# Side chains at a helix and strand edge of PmrB

How can a small protein hold a surface where a few nonpolar groups lie among many charges? Nonpolar side chains must fit closely, while charged ones must find partners worth giving up water for. This was the problem posed by a helix and neighboring strand in the histidine kinase domain of PmrB, a sensor kinase from Pseudomonas aeruginosa.

The target sequence: DAAHEIRTPLASLRTHAQVALRSEDPKAHARGLLQVSRSVERISTLMEQILLLARLDGDALLEQFHPVNLATLAEDVLSELARQAIDKDIELSLHQETVYVMGIDLWLKAMVGNLVGNALRYTPAGGQVEIRVENRAQHAVLRVRDNGPGVALEEQQAIFTRFYRSPATSSGEGSGLGLPIVKRIVELHFGSIGLGKGLEGKGLEVQVFLPKTQ

The starting binder, a 68-residue miniprotein: MSSDPGLPLWIVPLEDAAGRWTPFLVRAADPEDALEEARRLVPDPAAIRNDRVGKLEREGNTLRLTAA

The predicted pose of the binder on its target:
Amino acid sequence: DAAHEIRTPLASLRTHAQVALRSEDPKAHARGLLQVSRSVERISTLMEQILLLARLDGDALLEQFHPVNLATLAEDVLSELARQAIDKDIELSLHQETVYVMGIDLWLKAMVGNLVGNALRYTPAGGQVEIRVENRAQHAVLRVRDNGPGVALEEQQAIFTRFYRSPATSSGEGSGLGLPIVKRIVELHFGSIGLGKGLEGKGLEVQVFLPKTQ
Amino acid sequence: MSSDPGLPLWIVPLEDAAGRWTPFLVRAADPEDALEEARRLVPDPAAIRNDRVGKLEREGNTLRLTAA
Repeated sequence: DAAHEIRTPLASLRTHAQVALRSEDPKAHARGLLQVSRSVERISTLMEQILLLARLDGDALLEQFHPVNLATLAEDVLSELARQAIDKDIELSLHQETVYVMGIDLWLKAMVGNLVGNALRYTPAGGQVEIRVENRAQHAVLRVRDNGPGVALEEQQAIFTRFYRSPATSSGEGSGLGLPIVKRIVELHFGSIGLGKGLEGKGLEVQVFLPKTQ
Repeated sequence: MSSDPGLPLWIVPLEDAAGRWTPFLVRAADPEDALEEARRLVPDPAAIRNDRVGKLEREGNTLRLTAA
């Protein structure tokens, strides 16, 4: 599966380079180089996500667990993704209650980043994305909601499958590894992941339940 | 001026030569003042590559970011 997903942008890269090399038009050279650059970026992103998934399959991670403030982590992600929200005129909000989980800061940050990044990617310009960090009796709860196109009921199990991309949100971008990475990180932190309706009765809500620290 | 807690808080995106961006926070009355204040305070004003800024508002436990 990974090899197949790498072959696609690699073939695109080769095609655009070959077309540009055969043309004598300087604009065709510029367009070709832009598309080559896009293909390289896509391959690089895909490789990083594959390596992350491979590393998350290791067994030694528990010795690196420490108390992590999920609210502070979510605030950091909001700040890091602010440019994407600004560029699309998306209202990005965070409701935060202090709650700690045992985990690895880097991986939990990647989890939150993937959820919010997906919401921003697939929510139309002018839309809304809401992050909630909630301190509940038995769990720390992270919810990421948007008012975008959502996910059809029949697709809701498939979106956690590696390399799956929804037809409704398929723009030719994205690797199909964001939610599988989130699912793996949640599993390694002894949590669970669920889906619900997003904002305004539409869109998607992704729910993550993690054990609290005592 | 930029430290006045009564003024709105803005995120001004900075972009380095490698294309990486970071948020720069500044207090200002409006987005134009935010850009002007950021240009005065940042080490390299050329890092401000466009004039899009975000308004960051806190109400209780909720932070809200909107584009200006």

Every structure and effect described here came from computational prediction, with nothing measured. Each mutant carried one substitution and was compared with the parent sequence, the best design up to that point.

At the start, the binder's fourth strand paired with the target's strand through backbone hydrogen bonds to Leu92, Leu94 and Gln96. The binder's sheet also lay against the target helix running through Glu75 and Ile86.

## Ile11Leu

The binder's Ile11, in the first strand, rested against the target's Ala82. With leucine there, predicted affinity was essentially unchanged, so the parent stayed. Leucine kept that contact, and the binder's Leu65 picked up the target's Ile86. Either isomer apparently covered the small alanine adequately.

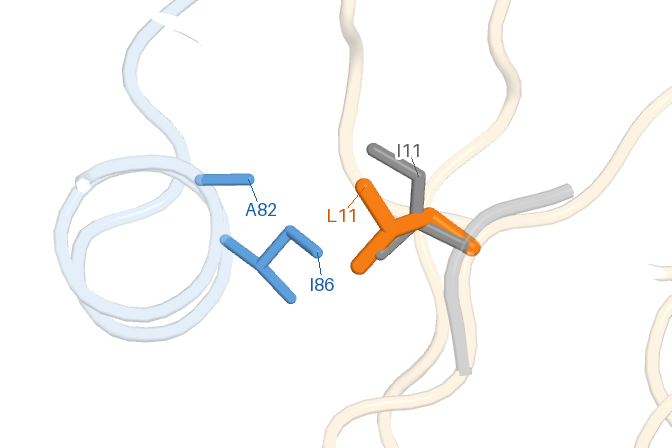
Ile11Leu beside the target's Ala82 and Ile86, with the old side chain gray, the new one orange and target residues blue. In every panel, a dashed line is a polar contact in that particular model; the text counts only contacts that most of the models share.

## Ala29Arg

Ala29 sat in a binder loop with no lasting hold on the target. The arginine mutant scored level with the parent and was set aside. Its added charge found no steady partner on the target.

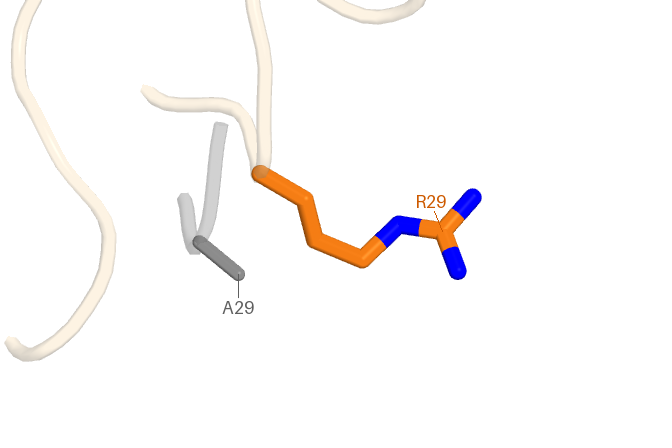
Ala29Arg, with no target residue near enough to draw.

## Ser3Thr

Ser3, near the binder's amino terminus, was also off the interface. Threonine brought neither a predicted gain nor a loss, and serine stayed. The extra methyl group made no steady target contact.

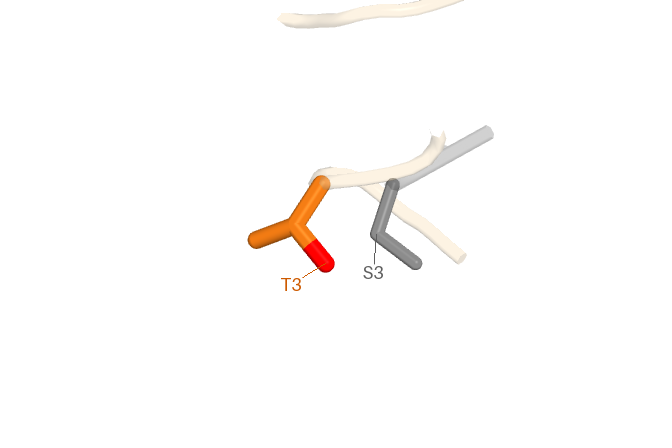
Ser3Thr, with no target residue in range.

## Gly54Met

Gly54, in the binder's third strand, only grazed the target's Ile86. Methionine was predicted to diminish binding and was dropped.

It did pack against the target's Ala82 and Ile86, but the binder's Ile11 shifted from Ala82 to Ser79. Two salt bridges also disappeared, from binder Arg52 to target Asp89 and from binder Arg58 to target Glu75. The added bulk probably displaced the sheet, costing more than the new packing supplied.

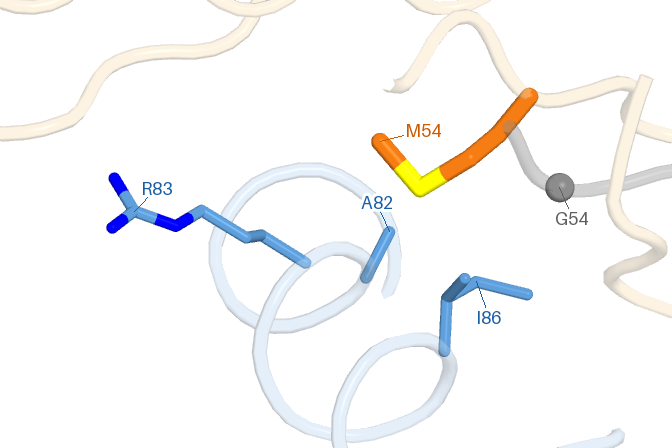
Gly54Met with the target's Ala82, Arg83 and Ile86.

## Arg64Leu

Arg64, on the binder's pairing strand, lay against the target's Glu91 and Ser93 and formed a salt bridge with Glu91. The leucine mutant scored about the same, leaving the parent in place. Leucine retained both packing contacts, and the binder's Leu65 gained the target's Leu78. The charge pair therefore seemed dispensable.

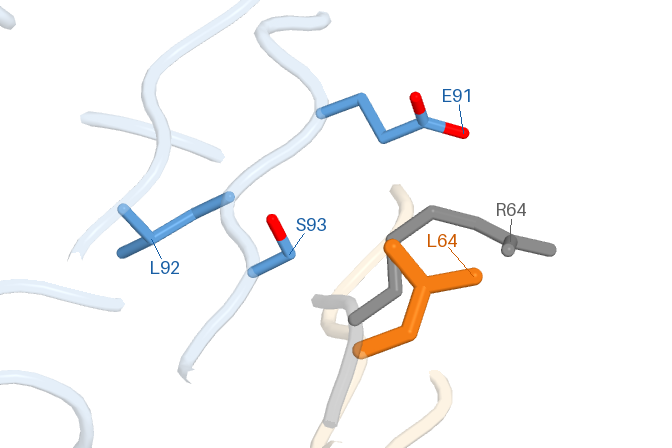
Arg64Leu with the target's Glu91, Leu92 and Ser93.

## Leu63Phe

The binder's Leu63 packed against the target's Glu75 and hydrogen-bonded through its backbone to Leu94. Phenylalanine caused a large predicted loss and was rejected. No reliable bound arrangement emerged, so new contacts could not be assigned. A rigid ring may have been too bulky to let the strands pair.

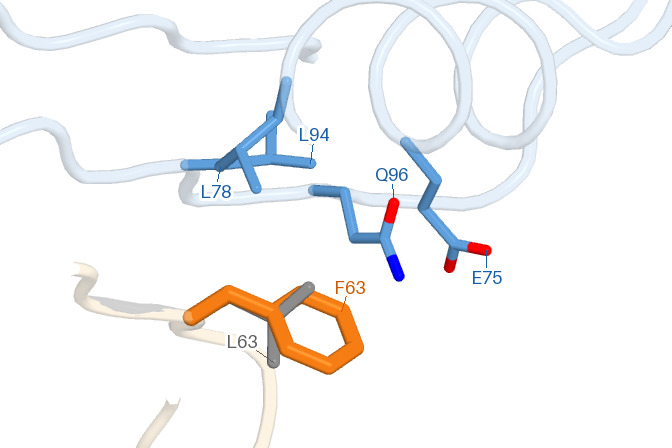
Leu63Phe with the target's Glu75, Leu78, Leu94 and Gln96.

## Ala67Trp

At the far end of the same binder strand, Ala67 touched the target's Ile86 and Asp89. Predicted affinity decreased sharply with tryptophan, and alanine was retained. The mutant's placement on the target was uncertain. Plausibly, a space that suited a methyl group could not take an indole.

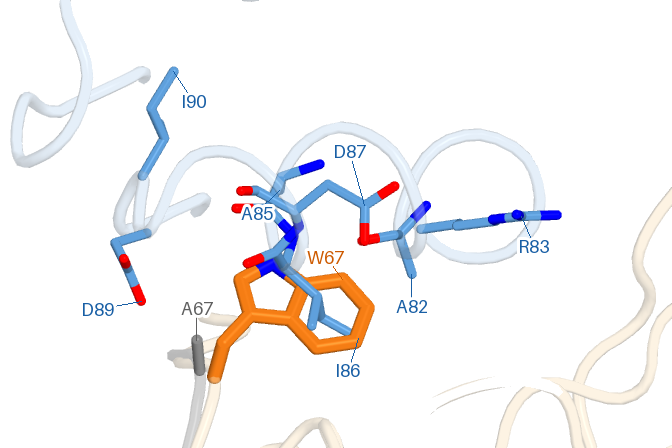
Ala67Trp laid onto the parent's pose, with target residues including Ile86, Asp87 and Asp89.

## Pro13Arg

Pro13, in the binder's first strand, lightly brushed the target's Ile86. The arginine mutant scored far below the parent and was discarded. It yielded no trustworthy complex. A long cation might have crowded the helix or repelled the target's Arg83, and removing proline might also have altered the strand's shape.

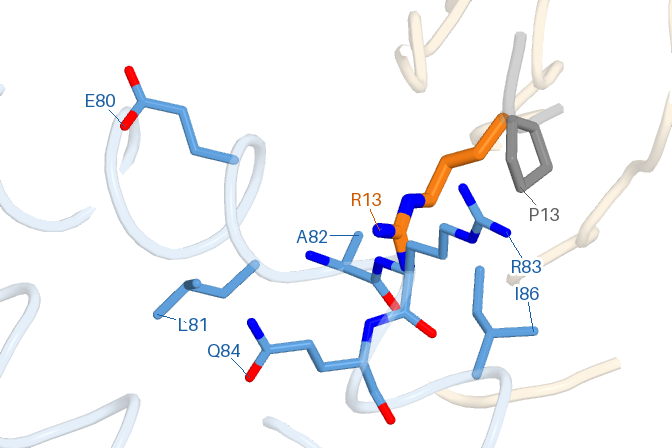
Pro13Arg laid onto the parent's pose, with target residues including Ala82, Arg83 and Ile86.

## Glu15Gln

Further along that binder strand, Glu15 formed a salt bridge with the target's Arg83. Its neutral counterpart, glutamine, was predicted to boost binding, and this mutant became the parent sequence.

Gln15 had no steady target contact. Elsewhere, the binder's Ile11 gained the target's Ser79 and Pro13 settled against Ile86, while Ala67 lost Asp89. Releasing the salt bridge may have let the sheet sit better on the helix. Exposed charge pairs often contribute little, because water already stabilizes both partners.

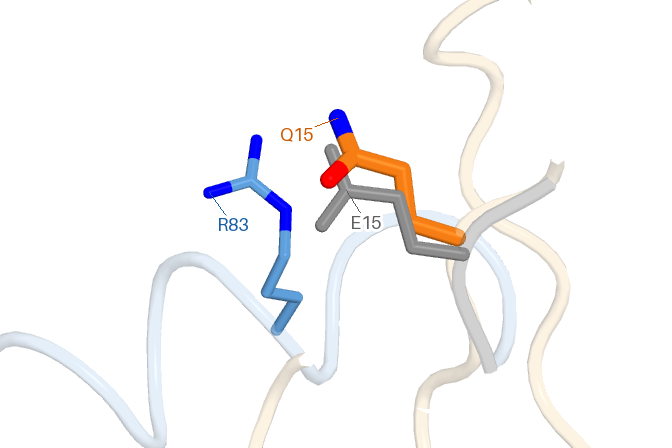
Glu15Gln with the target's Arg83.

## Arg39Lys

Arg39 belonged to the binder's helix and had no steady contact with the target. Predicted affinity increased with lysine, which was carried forward alongside Gln15.

Lysine did not engage the target either. The binder's Ile11 lost Ser79, and its Asp51 came near the target's Asp87, bringing like charges together. These contacts did not explain the gain.

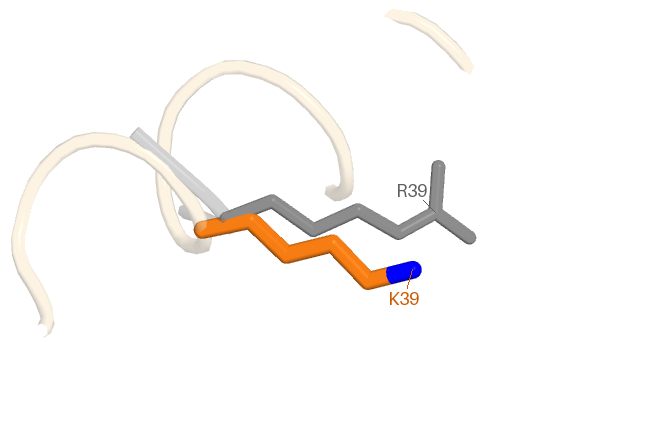
Arg39Lys, with no target residue close enough to show.

## Arg64His

In this parent, the binder's Arg64 still packed against the target's Glu91 and formed a salt bridge with it. Histidine left predicted binding about where it was, and arginine stayed.

His64 touched the target's Ser93 instead. The binder's Thr62 gained packing and a hydrogen bond with the target's His95, and Ile11 regained Ser79. As with leucine, losing the salt bridge carried no evident net cost.

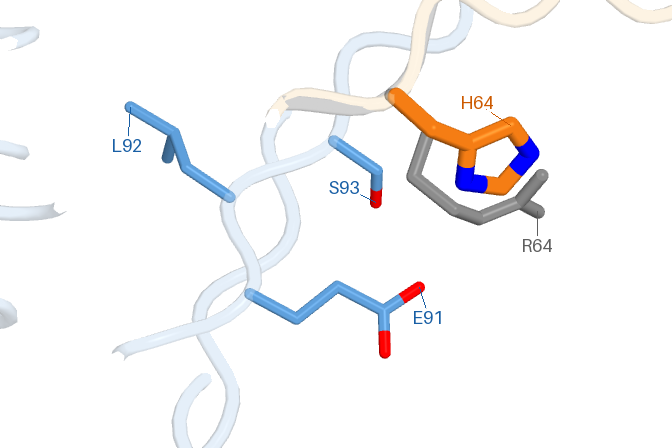
Arg64His with the target's Glu91, Leu92 and Ser93.

## Leu56Phe

Leu56, in the binder's third strand, made only glancing contact with the target's Leu78. Phenylalanine produced a large predicted loss and was not kept.

The ring packed against Leu78, and the binder's Ile11 reached Ser79, but the binder's Arg58 lost a hydrogen bond to the target's Gln96. The ring may have pushed this edge of the interface out of alignment, though the contacts hardly accounted for so large an effect.

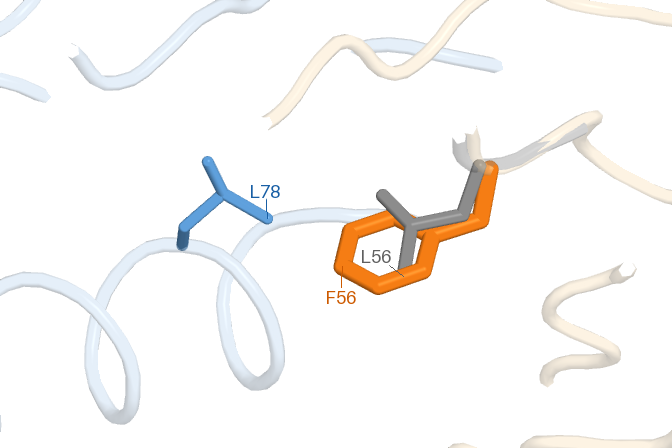
Leu56Phe with the target's Leu78.

## Leu65Phe

The binder's Leu65 lay against both Ala82 on the target's helix and Leu92 on its strand, and shared a backbone hydrogen bond with Leu92. Phenylalanine was predicted to diminish binding severely, so leucine remained. No dependable pose was found. As at position 63, an aromatic ring probably overfilled the space beside the paired strands.

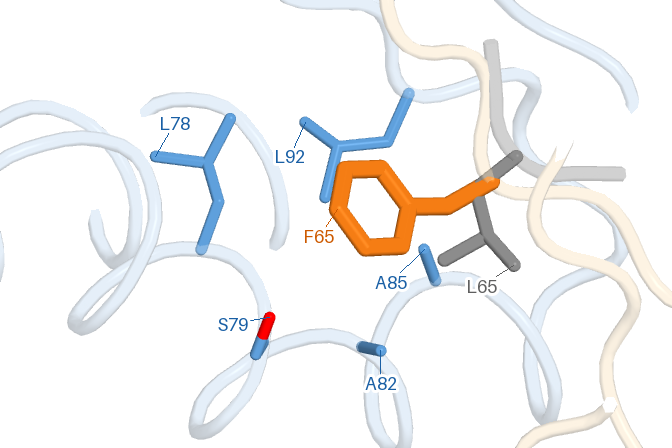
Leu65Phe with the target's Leu78, Ser79, Ala82, Ala85 and Leu92.

## Pro13Arg with Gln15 and Lys39

The binder's Pro13 now packed against the target's Arg83 and Ile86. In this background, the arginine mutant scored far below the parent and was rejected. Once again, its bound position was unresolved. The repeated result suggested that a compact, uncharged residue suited this spot beside a target arginine.

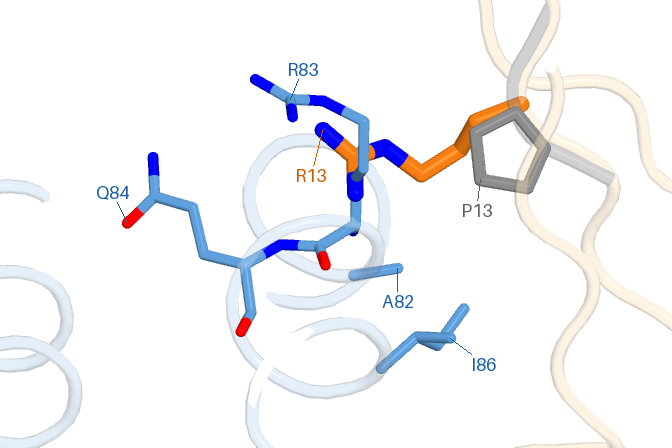
Pro13Arg laid onto the parent's pose, with the target's Ala82, Arg83, Gln84 and Ile86.

## Leu25Arg

Leu25, in the binder's second strand, scarcely reached the target's Ser79. Arginine gave a predicted gain and joined the parent sequence.

Arg25 formed a salt bridge with the target's Glu75 and a hydrogen bond with Ser79, while the binder's Ile11 recovered its packing on Ser79. The likely advantage was reach and polarity together: a flexible side chain delivered a positive, hydrogen-bonding group to an acid and a hydroxyl that leucine could not satisfy.

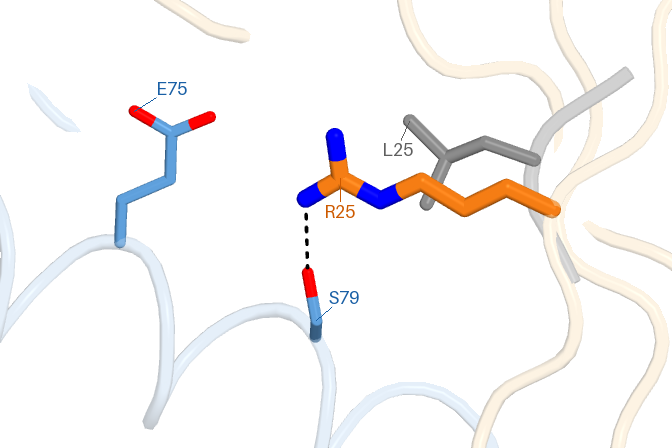
Leu25Arg with the target's Glu75 and Ser79.

## Ala17Pro

Ala17 occupied a binder loop without steady target contact. The proline mutant scored on a par with the parent and was not adopted. Proline also stayed clear of the target, and any stiffening of the loop brought no apparent benefit.

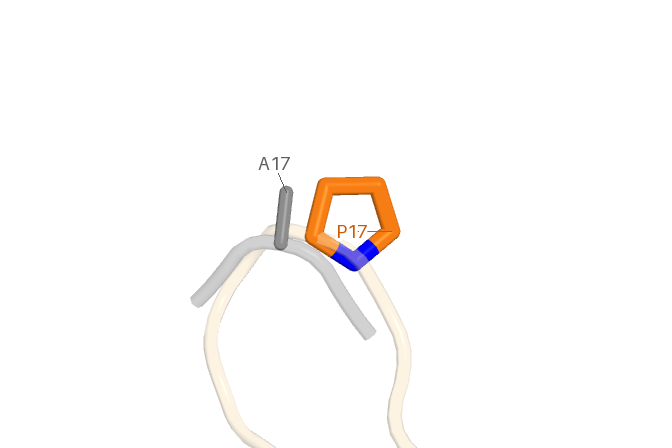
Ala17Pro, with no target residue nearby to draw.

## Asp51His

Asp51, in the binder's third strand, had no persistent target contact, although it had earlier approached the target's Asp87. Predicted affinity increased with histidine, and the substitution was kept.

His51 made no steady contact itself. Its neighbor Arg52, however, gave up a salt bridge to the target's Asp89 and a hydrogen bond to the Ile86 backbone, and paired with Asp87 instead. Removing the negative charge may have eased repulsion and freed Arg52 to take this partner.

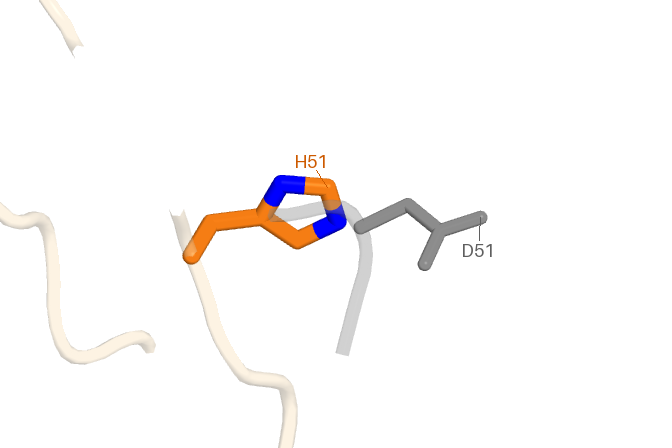
Asp51His, with the old binder laid onto the new pose and no target residue close enough to draw.

## What the predictions favored

The best design combined Glu15Gln, Leu25Arg, Arg39Lys and Asp51His. It scored far above the starting binder, with a confidently modelled interface.

Its sequence: MSSDPGLPLWIVPLQDAAGRWTPFRVRAADPEDALEEAKRLVPDPAAIRNHRVGKLEREGNTLRLTAA

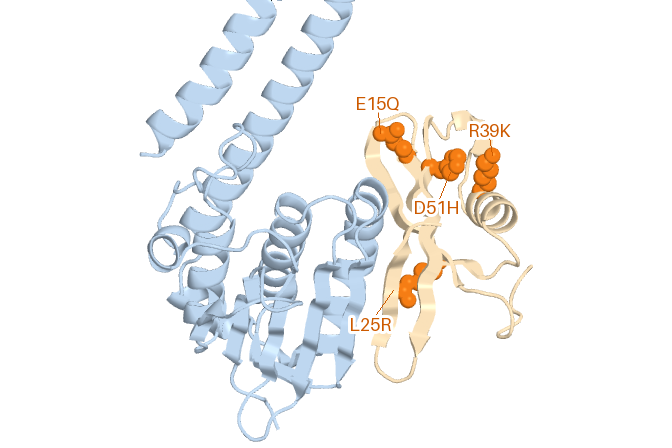
The final complex, with the target pale blue, the binder pale orange and the substituted side chains as orange spheres.

The predictions favored a binder strand paired with the target's Leu92, Leu94 and Gln96, backed by modest nonpolar side chains. Binder Leu63 and Leu65 covered the target's Leu78, with Leu65 also meeting Ala82 and Leu92. Isoleucine or leucine at binder position 11 suited Ala82, while Pro13 and Ala67 suited Ile86. The binder's Trp21 and Pro23 covered Arg83 and Ser79, but were never varied.

Around this center, the models favored binder arginines facing target acids: Arg25 and Arg58 at Glu75, and Arg52 at Asp87. Glutamine and histidine were preferred over acids at binder positions 15 and 51, while position 64 tolerated leucine or histidine. Lys39 was favored for no visible reason.

The substitutions to avoid, by these predictions, were arginine at binder position 13 and added bulk at 54, 56, 63, 65 and 67, even where a larger side chain made new contacts.